# Substitutions in a minibinder against a CBS-domain protein

The target is a putative signal transduction protein with CBS domains from Gammaproteobacteria.

Target sequence: MDKPISLLMNKHITTVDINDTIDQVEKIMDSHKSTCALVIGSDQSCFGVISYPDIVHFHERGKNPKTERAWELCTHKVIEVSPETSASETAKLMLKHKINHIVITENKIIKGIVSSIDFVGEYLKQNV

Starting binder sequence: SALEKRKAELIAEIEDSAKGLTELDKKRAGLLLAILEADGKADEEVFRDAKEYNSTNNDLGRRFYNALKELHQVEDAIARANQ

Computed backbone of the complex, before any changes:
């Protein structure tokens, strides 16, 4: 786990608009085969993250996916790290802040995203 | 109608798989901590837990997204039929 997070991160970044409905978010994530999406505001800034567990939790609550909007569902607590940040330090930040996703940026440009599940997959791959 | 019946079945499948995934998600933080504590070293219990977590997540996730995808198709079909 002492490798840079850039070697583990997902470079394919799915985006949705803050005003997209949850059913629109679901369609976008399905069409891109992605497990998460960055919620982007009108100024192209990252407003938050919607992930697969967020969608799962949304449906468990029984809310209406045709009326709820991305900004209402997303995790607004977005922590950013640099591509050189170690994978272990990134995982520690997830535990410390009780978050499941971290965005990787360099010079204010989004380079990728990583989830806690990616660490599970990496452990399995390294310890066959 | 057959479409409305299928819609109800898909909503039930989404709710069931979502409940399973929510229960599984409660284990994620503990597993991440165990992986960190293993410090990259092989640990039989951590490996078993990681494998079970990943397998269950993939199975339930596939059920969830397949049902969501079909629900969108069924709802589109209902909307067309009502035009």

All structures and effects here are computed rather than measured, each effect reflecting how a model rates the predicted interface.

## Phe64Leu and Lys69His

With the starting binder as the template, what do Phe64Leu and Lys69His do in its second helix?

Prediction: They are predicted to boost binding. Lys69 lies against target Asp30 but close to the like-charged target Lys33. His69 hydrogen-bonds to Asp30 and probably eases that repulsion. Phe64 touches target Tyr52, Ile55, Val56 and His59, whereas Leu64 keeps only Tyr52. Neither substitution can be credited alone, and both enter the template.

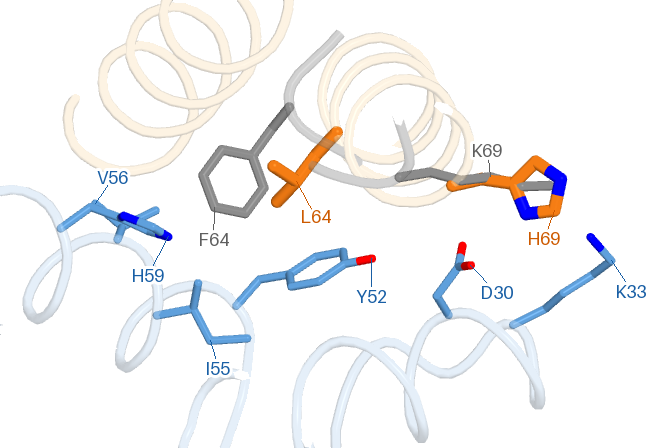
Phe64Leu and Lys69His, with old side chains in gray and new ones in orange, near target Asp30, Lys33 and Tyr52 in blue. Dashes in these pictures mark polar contacts in a single prediction; only those that persist from model to model count as bonds in the text.

## Tyr65Trp and His69Lys

What happens when Tyr65Trp is paired with His69Lys in the same helix?

Prediction: The predicted effect is neutral. Binder position 65 trades target Asp30 and Lys33 for Met29 and Tyr52, and binder Leu68 reaches target His59. Lys69 stays against Asp30 without the hydrogen bond, a loss the new packing may offset. The template is unchanged.

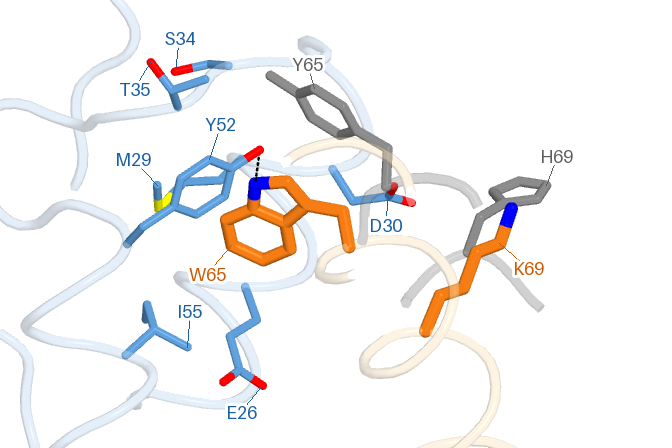
Tyr65Trp and His69Lys beside target Met29, Asp30 and Tyr52.

## Ile35Phe and Phe47Val

How does the binder fare with Ile35Phe in helix 1 and Phe47Val in helix 2?

Prediction: The predicted effect is strongly negative. Ile35 rests on target Val120 and Tyr123. The bulkier Phe35 keeps Tyr123 but leaves Val120 for Met1, Ala91, Phe119 and Glu122. Phe47 covers target Tyr123, Leu124 and Asn127, while Val47 reaches only Asn127. Binder Lys41 also loses its backbone hydrogen bond to Tyr123, suggesting a disturbed fit around that ring. The template stands.

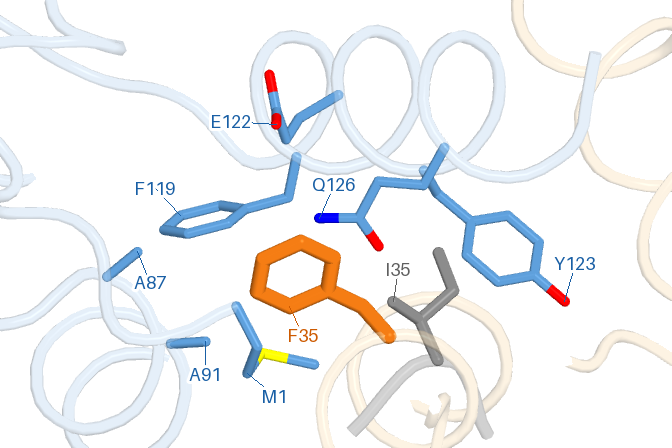
Ile35Phe among target Ala91, Phe119, Glu122 and Tyr123.

## Ala18Tyr and Leu21Lys

What follows from Ala18Tyr and Leu21Lys in helix 1?

Prediction: The pair is predicted to diminish binding sharply. In the template, Ala18 sits against target Val56, and Leu21 has no consistent partner. This design cannot be placed reliably on the target, so crowding by the tyrosine is only a possible cause. Neither substitution is kept.

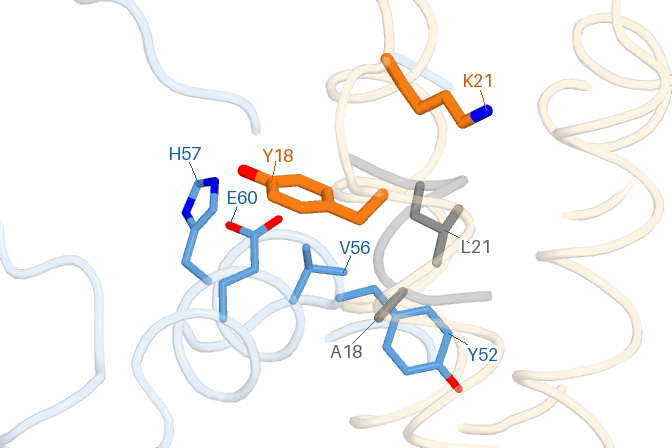
Ala18Tyr and Leu21Lys, overlaid on the template's pose, near target Val56 and Glu60.

## Leu33Val and Asn54Ile

What is the effect of Leu33Val in helix 1 with Asn54Ile in helix 2?

Prediction: Predicted binding stays about the same. Valine preserves the leucine's contact with target Leu95. Ile54 touches target Ile117 and Leu124, as Asn54 does, and adds Val120. A nonpolar side chain suits this surface, but the pair brings no clear gain and the template remains.

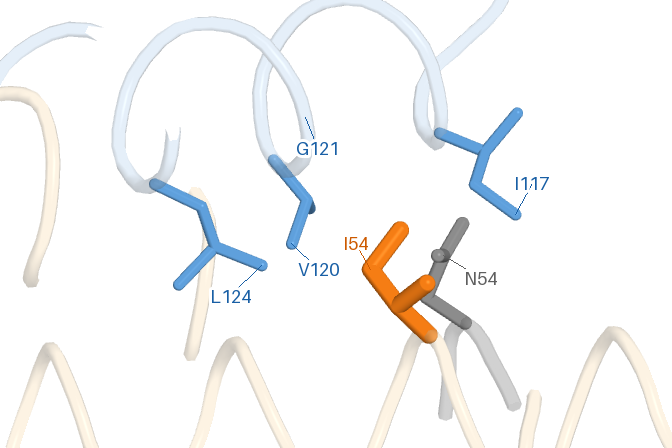
Asn54Ile facing target Ile117, Val120 and Leu124.

## Asp39Trp and Lys41Leu

What do Asp39Trp and Lys41Leu do in the loop between the binder's helices?

Prediction: They have a large negative predicted effect. Asp39 only grazes target Met1, while the backbone of Lys41 hydrogen-bonds to target Tyr123. No dependable arrangement emerges for the new complex. Replacing charged residues with bulky nonpolar ones may alter the loop shape that this bond requires. The template is retained.

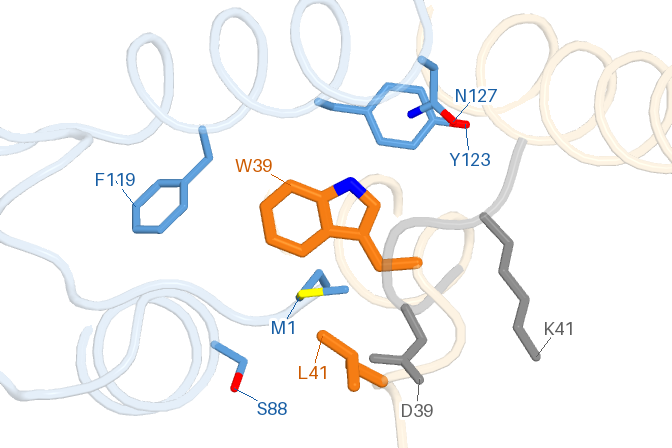
Asp39Trp and Lys41Leu near target Met1, Tyr123 and Asn127.

## Ala42Val and Asp43Leu

Further along the loop, what comes of Ala42Val and Asp43Leu?

Prediction: This design is predicted to diminish binding greatly. The backbones of Ala42 and Asp43 hydrogen-bond to target Asn127 and Tyr123, respectively. The new contacts are uncertain, but branched nonpolar side chains might favor a different backbone conformation. Both substitutions are dropped.

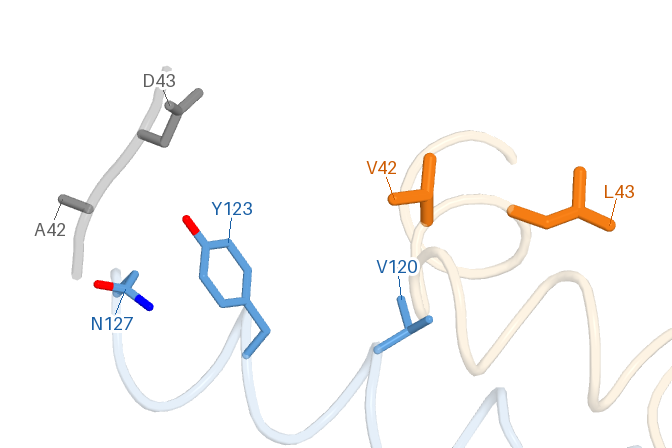
Ala42Val and Asp43Leu, superimposed on the template's pose, with target Val120, Tyr123 and Asn127.

## Leu36Ser and Phe47Val

How does Leu36Ser in helix 1 combine with Phe47Val in helix 2?

Prediction: The predicted effect is strongly negative. Leu36 lies on target Ser88 and Ala91, whereas serine merely brushes target Met1. Val47 keeps target Tyr123 but gives up Leu124 and Asn127. Binder Lys51 now reaches target Leu124 and Val128, apparently too little to replace the lost nonpolar packing. The template stays.

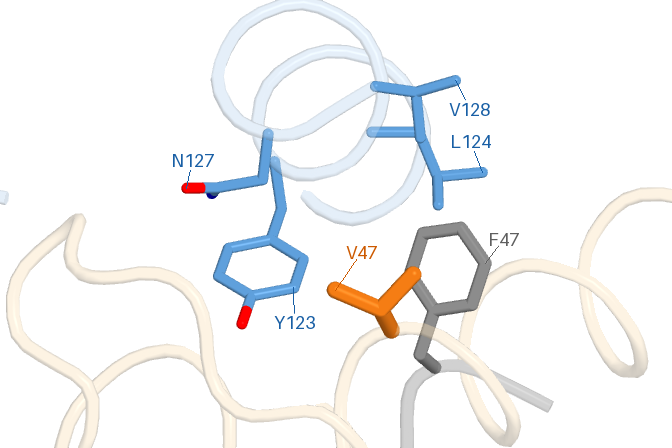
Phe47Val beside target Tyr123, Leu124, Asn127 and Val128.

## Ile35Phe and Tyr65Phe

What if each helix gains a phenylalanine, through Ile35Phe and Tyr65Phe?

Prediction: Together they are predicted to diminish binding substantially. Phe35 exchanges target Val120 for Phe119, while binder Leu31 and Ala50 lose target Val120 and Leu124, respectively. Position 65 keeps target Asp30 and trades Lys33 for Glu26, Met29, Tyr52 and Ile55. The ring at 35 may displace its neighbors, though no design isolates it. The template is unchanged.

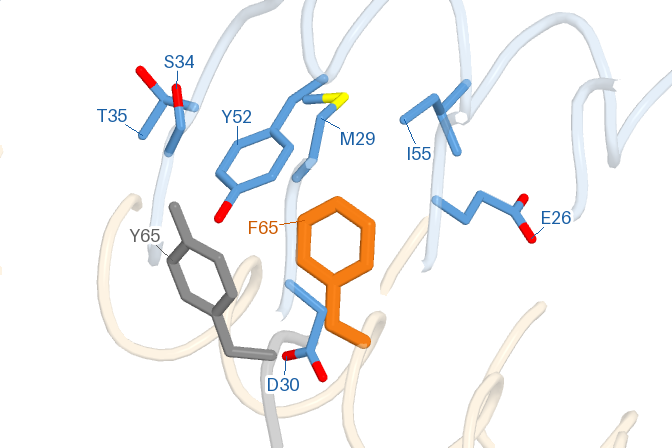
Tyr65Phe among target Glu26, Met29, Asp30, Tyr52 and Ile55.

## Gly40His and Leu68Lys

What results from Gly40His in the loop and Leu68Lys in helix 2?

Prediction: The predicted effect is negative. Both original residues make only glancing contact. His40 hydrogen-bonds to the backbone of target Met1, and Lys68 to target Tyr52, but binder His69 loses its bond to target Asp30. The new bonds may not repay that loss or the cost of replacing a flexible loop glycine. Neither substitution carries forward.

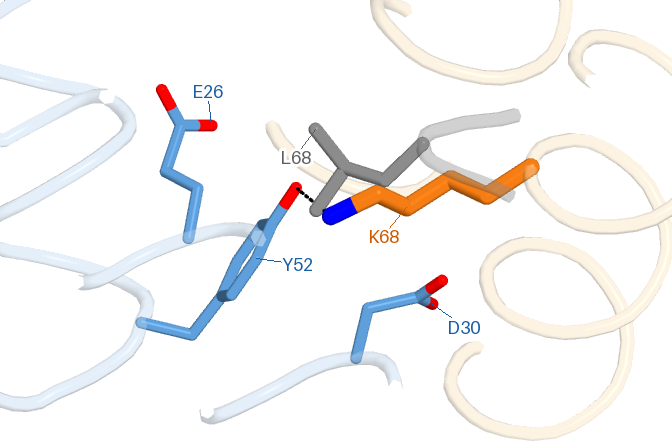
Leu68Lys with target Glu26, Asp30 and Tyr52.

## Ala18Phe and His69Tyr

How do Ala18Phe in helix 1 and His69Tyr in helix 2 affect the binder?

Prediction: They are predicted to diminish binding severely. In the template, Ala18 meets target Val56 and His69 hydrogen-bonds to target Asp30. This design has no trustworthy placement. The resemblance to the Ala18Tyr design suggests little room for a ring at 18, although His69Tyr may contribute. The template holds.

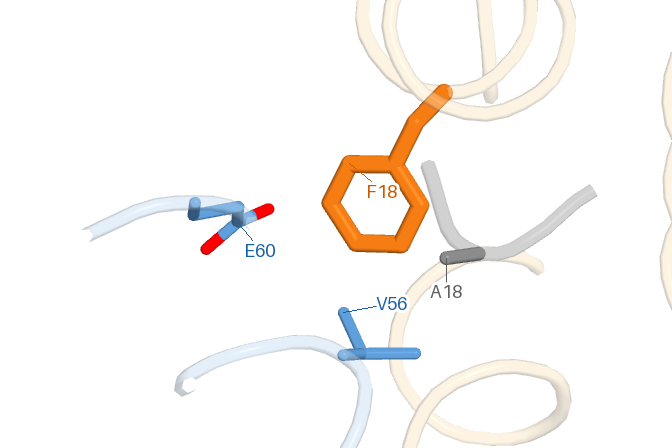
Ala18Phe, laid over the template's pose, near target Val56 and Glu60.

## Lys27Ser and His69Lys

What happens when binder Lys27Ser, in helix 1, accompanies His69Lys?

Prediction: The pair has a negative predicted effect. Neither residue at binder position 27 contacts the target consistently. Lys69 touches target Asp30 but lacks the histidine's hydrogen bond, perhaps with nothing to compensate this time. Binder Arg28 also shifts its hydrogen bond from the backbone of target Ile99 to Asn100. The template is kept.

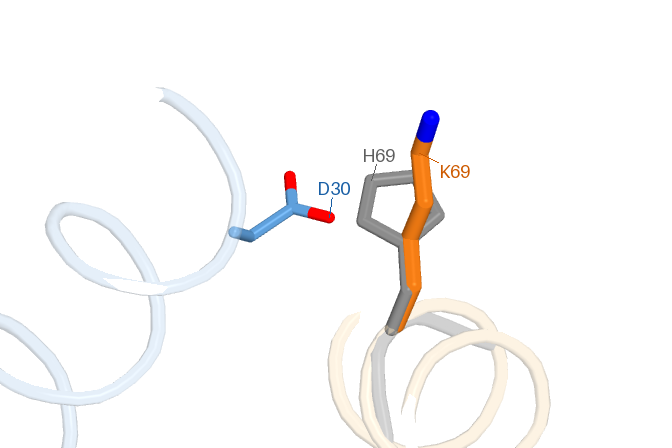
His69Lys at target Asp30, with the template binder overlaid on the new pose.

## Leu32Asn and Tyr53Phe

What do Leu32Asn in helix 1 and Tyr53Phe in helix 2 bring?

Prediction: Their predicted effect is strongly negative. Leu32 nestles among target Ala91, Met94, Leu95 and Phe119, and Tyr53 lies on target Ile117 and Val120. The new complex is too uncertain to describe. A polar amide in that hydrophobic pocket seems a likelier cause than a missing hydroxyl. Both substitutions are set aside.

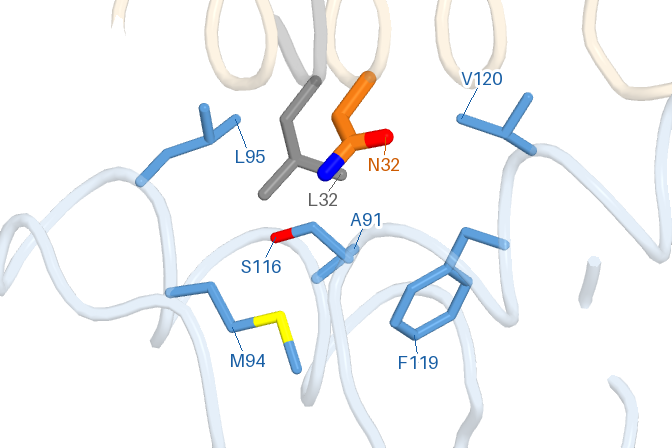
Leu32Asn amid target Ala91, Met94, Leu95 and Phe119.

## Glu15Ala and Leu21Tyr

What follows from Glu15Ala and Leu21Tyr in helix 1?

Prediction: This design is predicted to boost binding. Neither original residue has a regular target partner. Ala15 now touches target Glu60, and Tyr21 lies against target Pro53 and Val56. Binder Ser17 picks up Val56 as Ala18 moves to Glu60. Removing a negative charge near Glu60 and adding aromatic packing could each help. Both substitutions join the template.

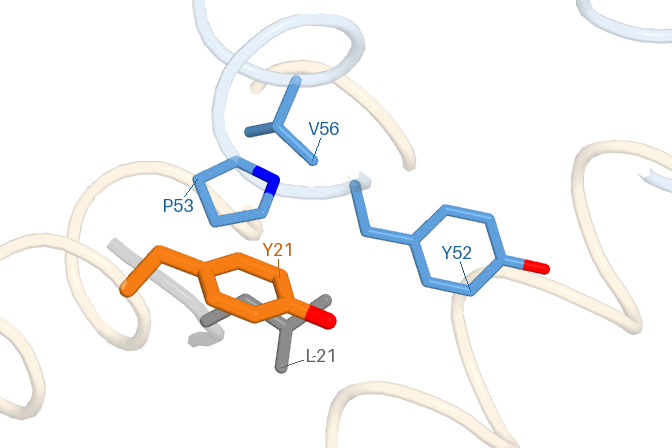
Leu21Tyr beside target Tyr52, Pro53 and Val56.

## Ala15Ser and Leu33Phe

On this template, what do Ala15Ser and Leu33Phe do in helix 1?

Prediction: Little change in binding is predicted. Ser15 keeps the contact with target Glu60 and adds a hydrogen bond to the backbone of target His59. Phe33 meets target Leu95 as leucine does, and binder Leu36 gains target Lys92. The extra contacts yield no evident advantage, so the template stands.

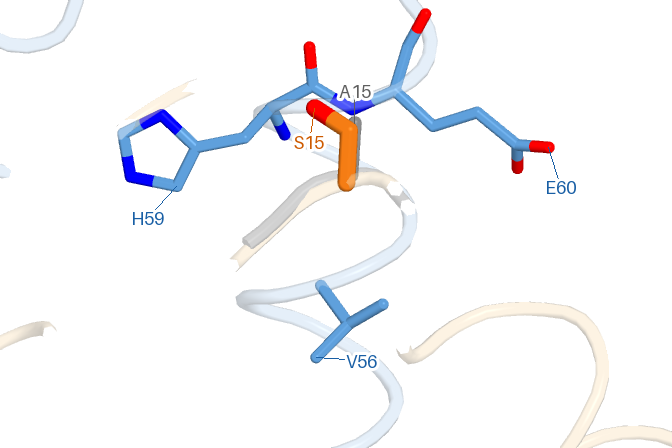
Ala15Ser near target Val56, His59 and Glu60.

## Ala18Gly and Lys51Arg

How does the binder respond to Ala18Gly in helix 1 and Lys51Arg in helix 2?

Prediction: The predicted effect is neutral. Ala18 rests on target Glu60, whereas glycine only skims Val56 and Glu60. Arg51, like lysine, scarcely reaches target Leu124. The alanine's methyl group therefore seems dispensable here. Neither substitution is adopted.

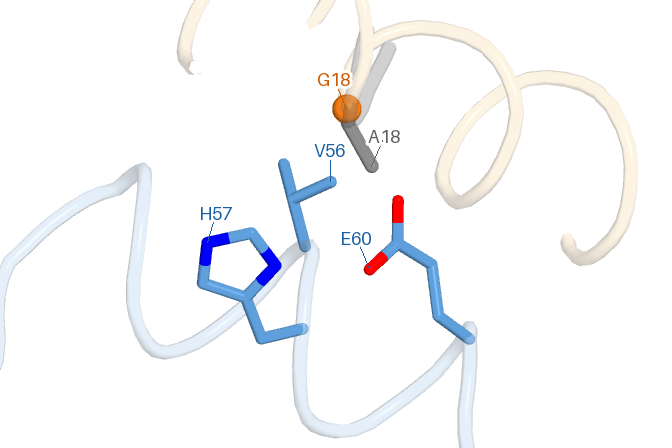
Ala18Gly with target Val56, His57 and Glu60.

## Glu15Ala, Leu21Tyr, Phe64Leu and Lys69His together

The best design carries these four substitutions. It is predicted to bind far better than the starting binder, with a confidently modelled interface.

Final binder sequence: SALEKRKAELIAEIADSAKGYTELDKKRAGLLLAILEADGKADEEVFRDAKEYNSTNNDLGRRLYNALHELHQVEDAIARANQ

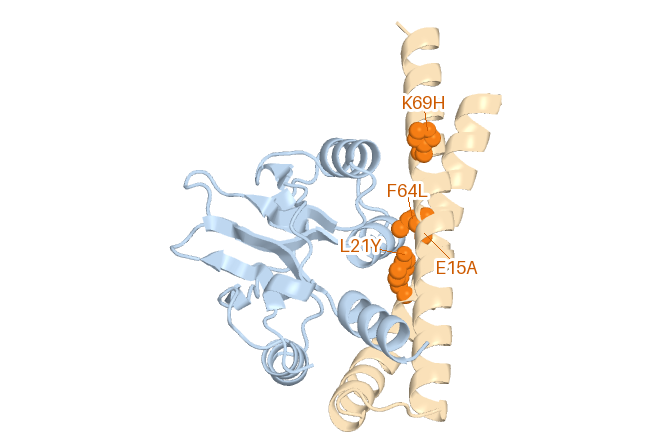
The final complex, with the target pale blue, the binder pale orange and side chains that differ from the start as orange spheres.

## What does this target want from a binder?

The predictions favor a well-fitted hydrophobic center, although paired substitutions leave each position's role an inference. Binder Leu32 and Leu36 cover the area around target Ala91, while binder Ile35, Phe47 and Tyr53 line the target helix bearing Ile117, Val120, Tyr123 and Leu124. Designs with a polar residue at 32 or 36, phenylalanine at 35 or valine at 47 fare much worse. Position 33 accepts several nonpolar sizes, and 54 tolerates isoleucine.

They also favor preserving the binder loop, whose backbone at 41 to 43 bonds to target Tyr123 and Asn127. Bulky nonpolar replacements there are best avoided.

Elsewhere, the favored binder has small residues at 15 and 18 near target Glu60, with no ring at 18. It places tyrosine at 21 against target Pro53 and Val56, leucines at 64 and 68 against target Tyr52, and histidine at 69 to hydrogen-bond with target Asp30.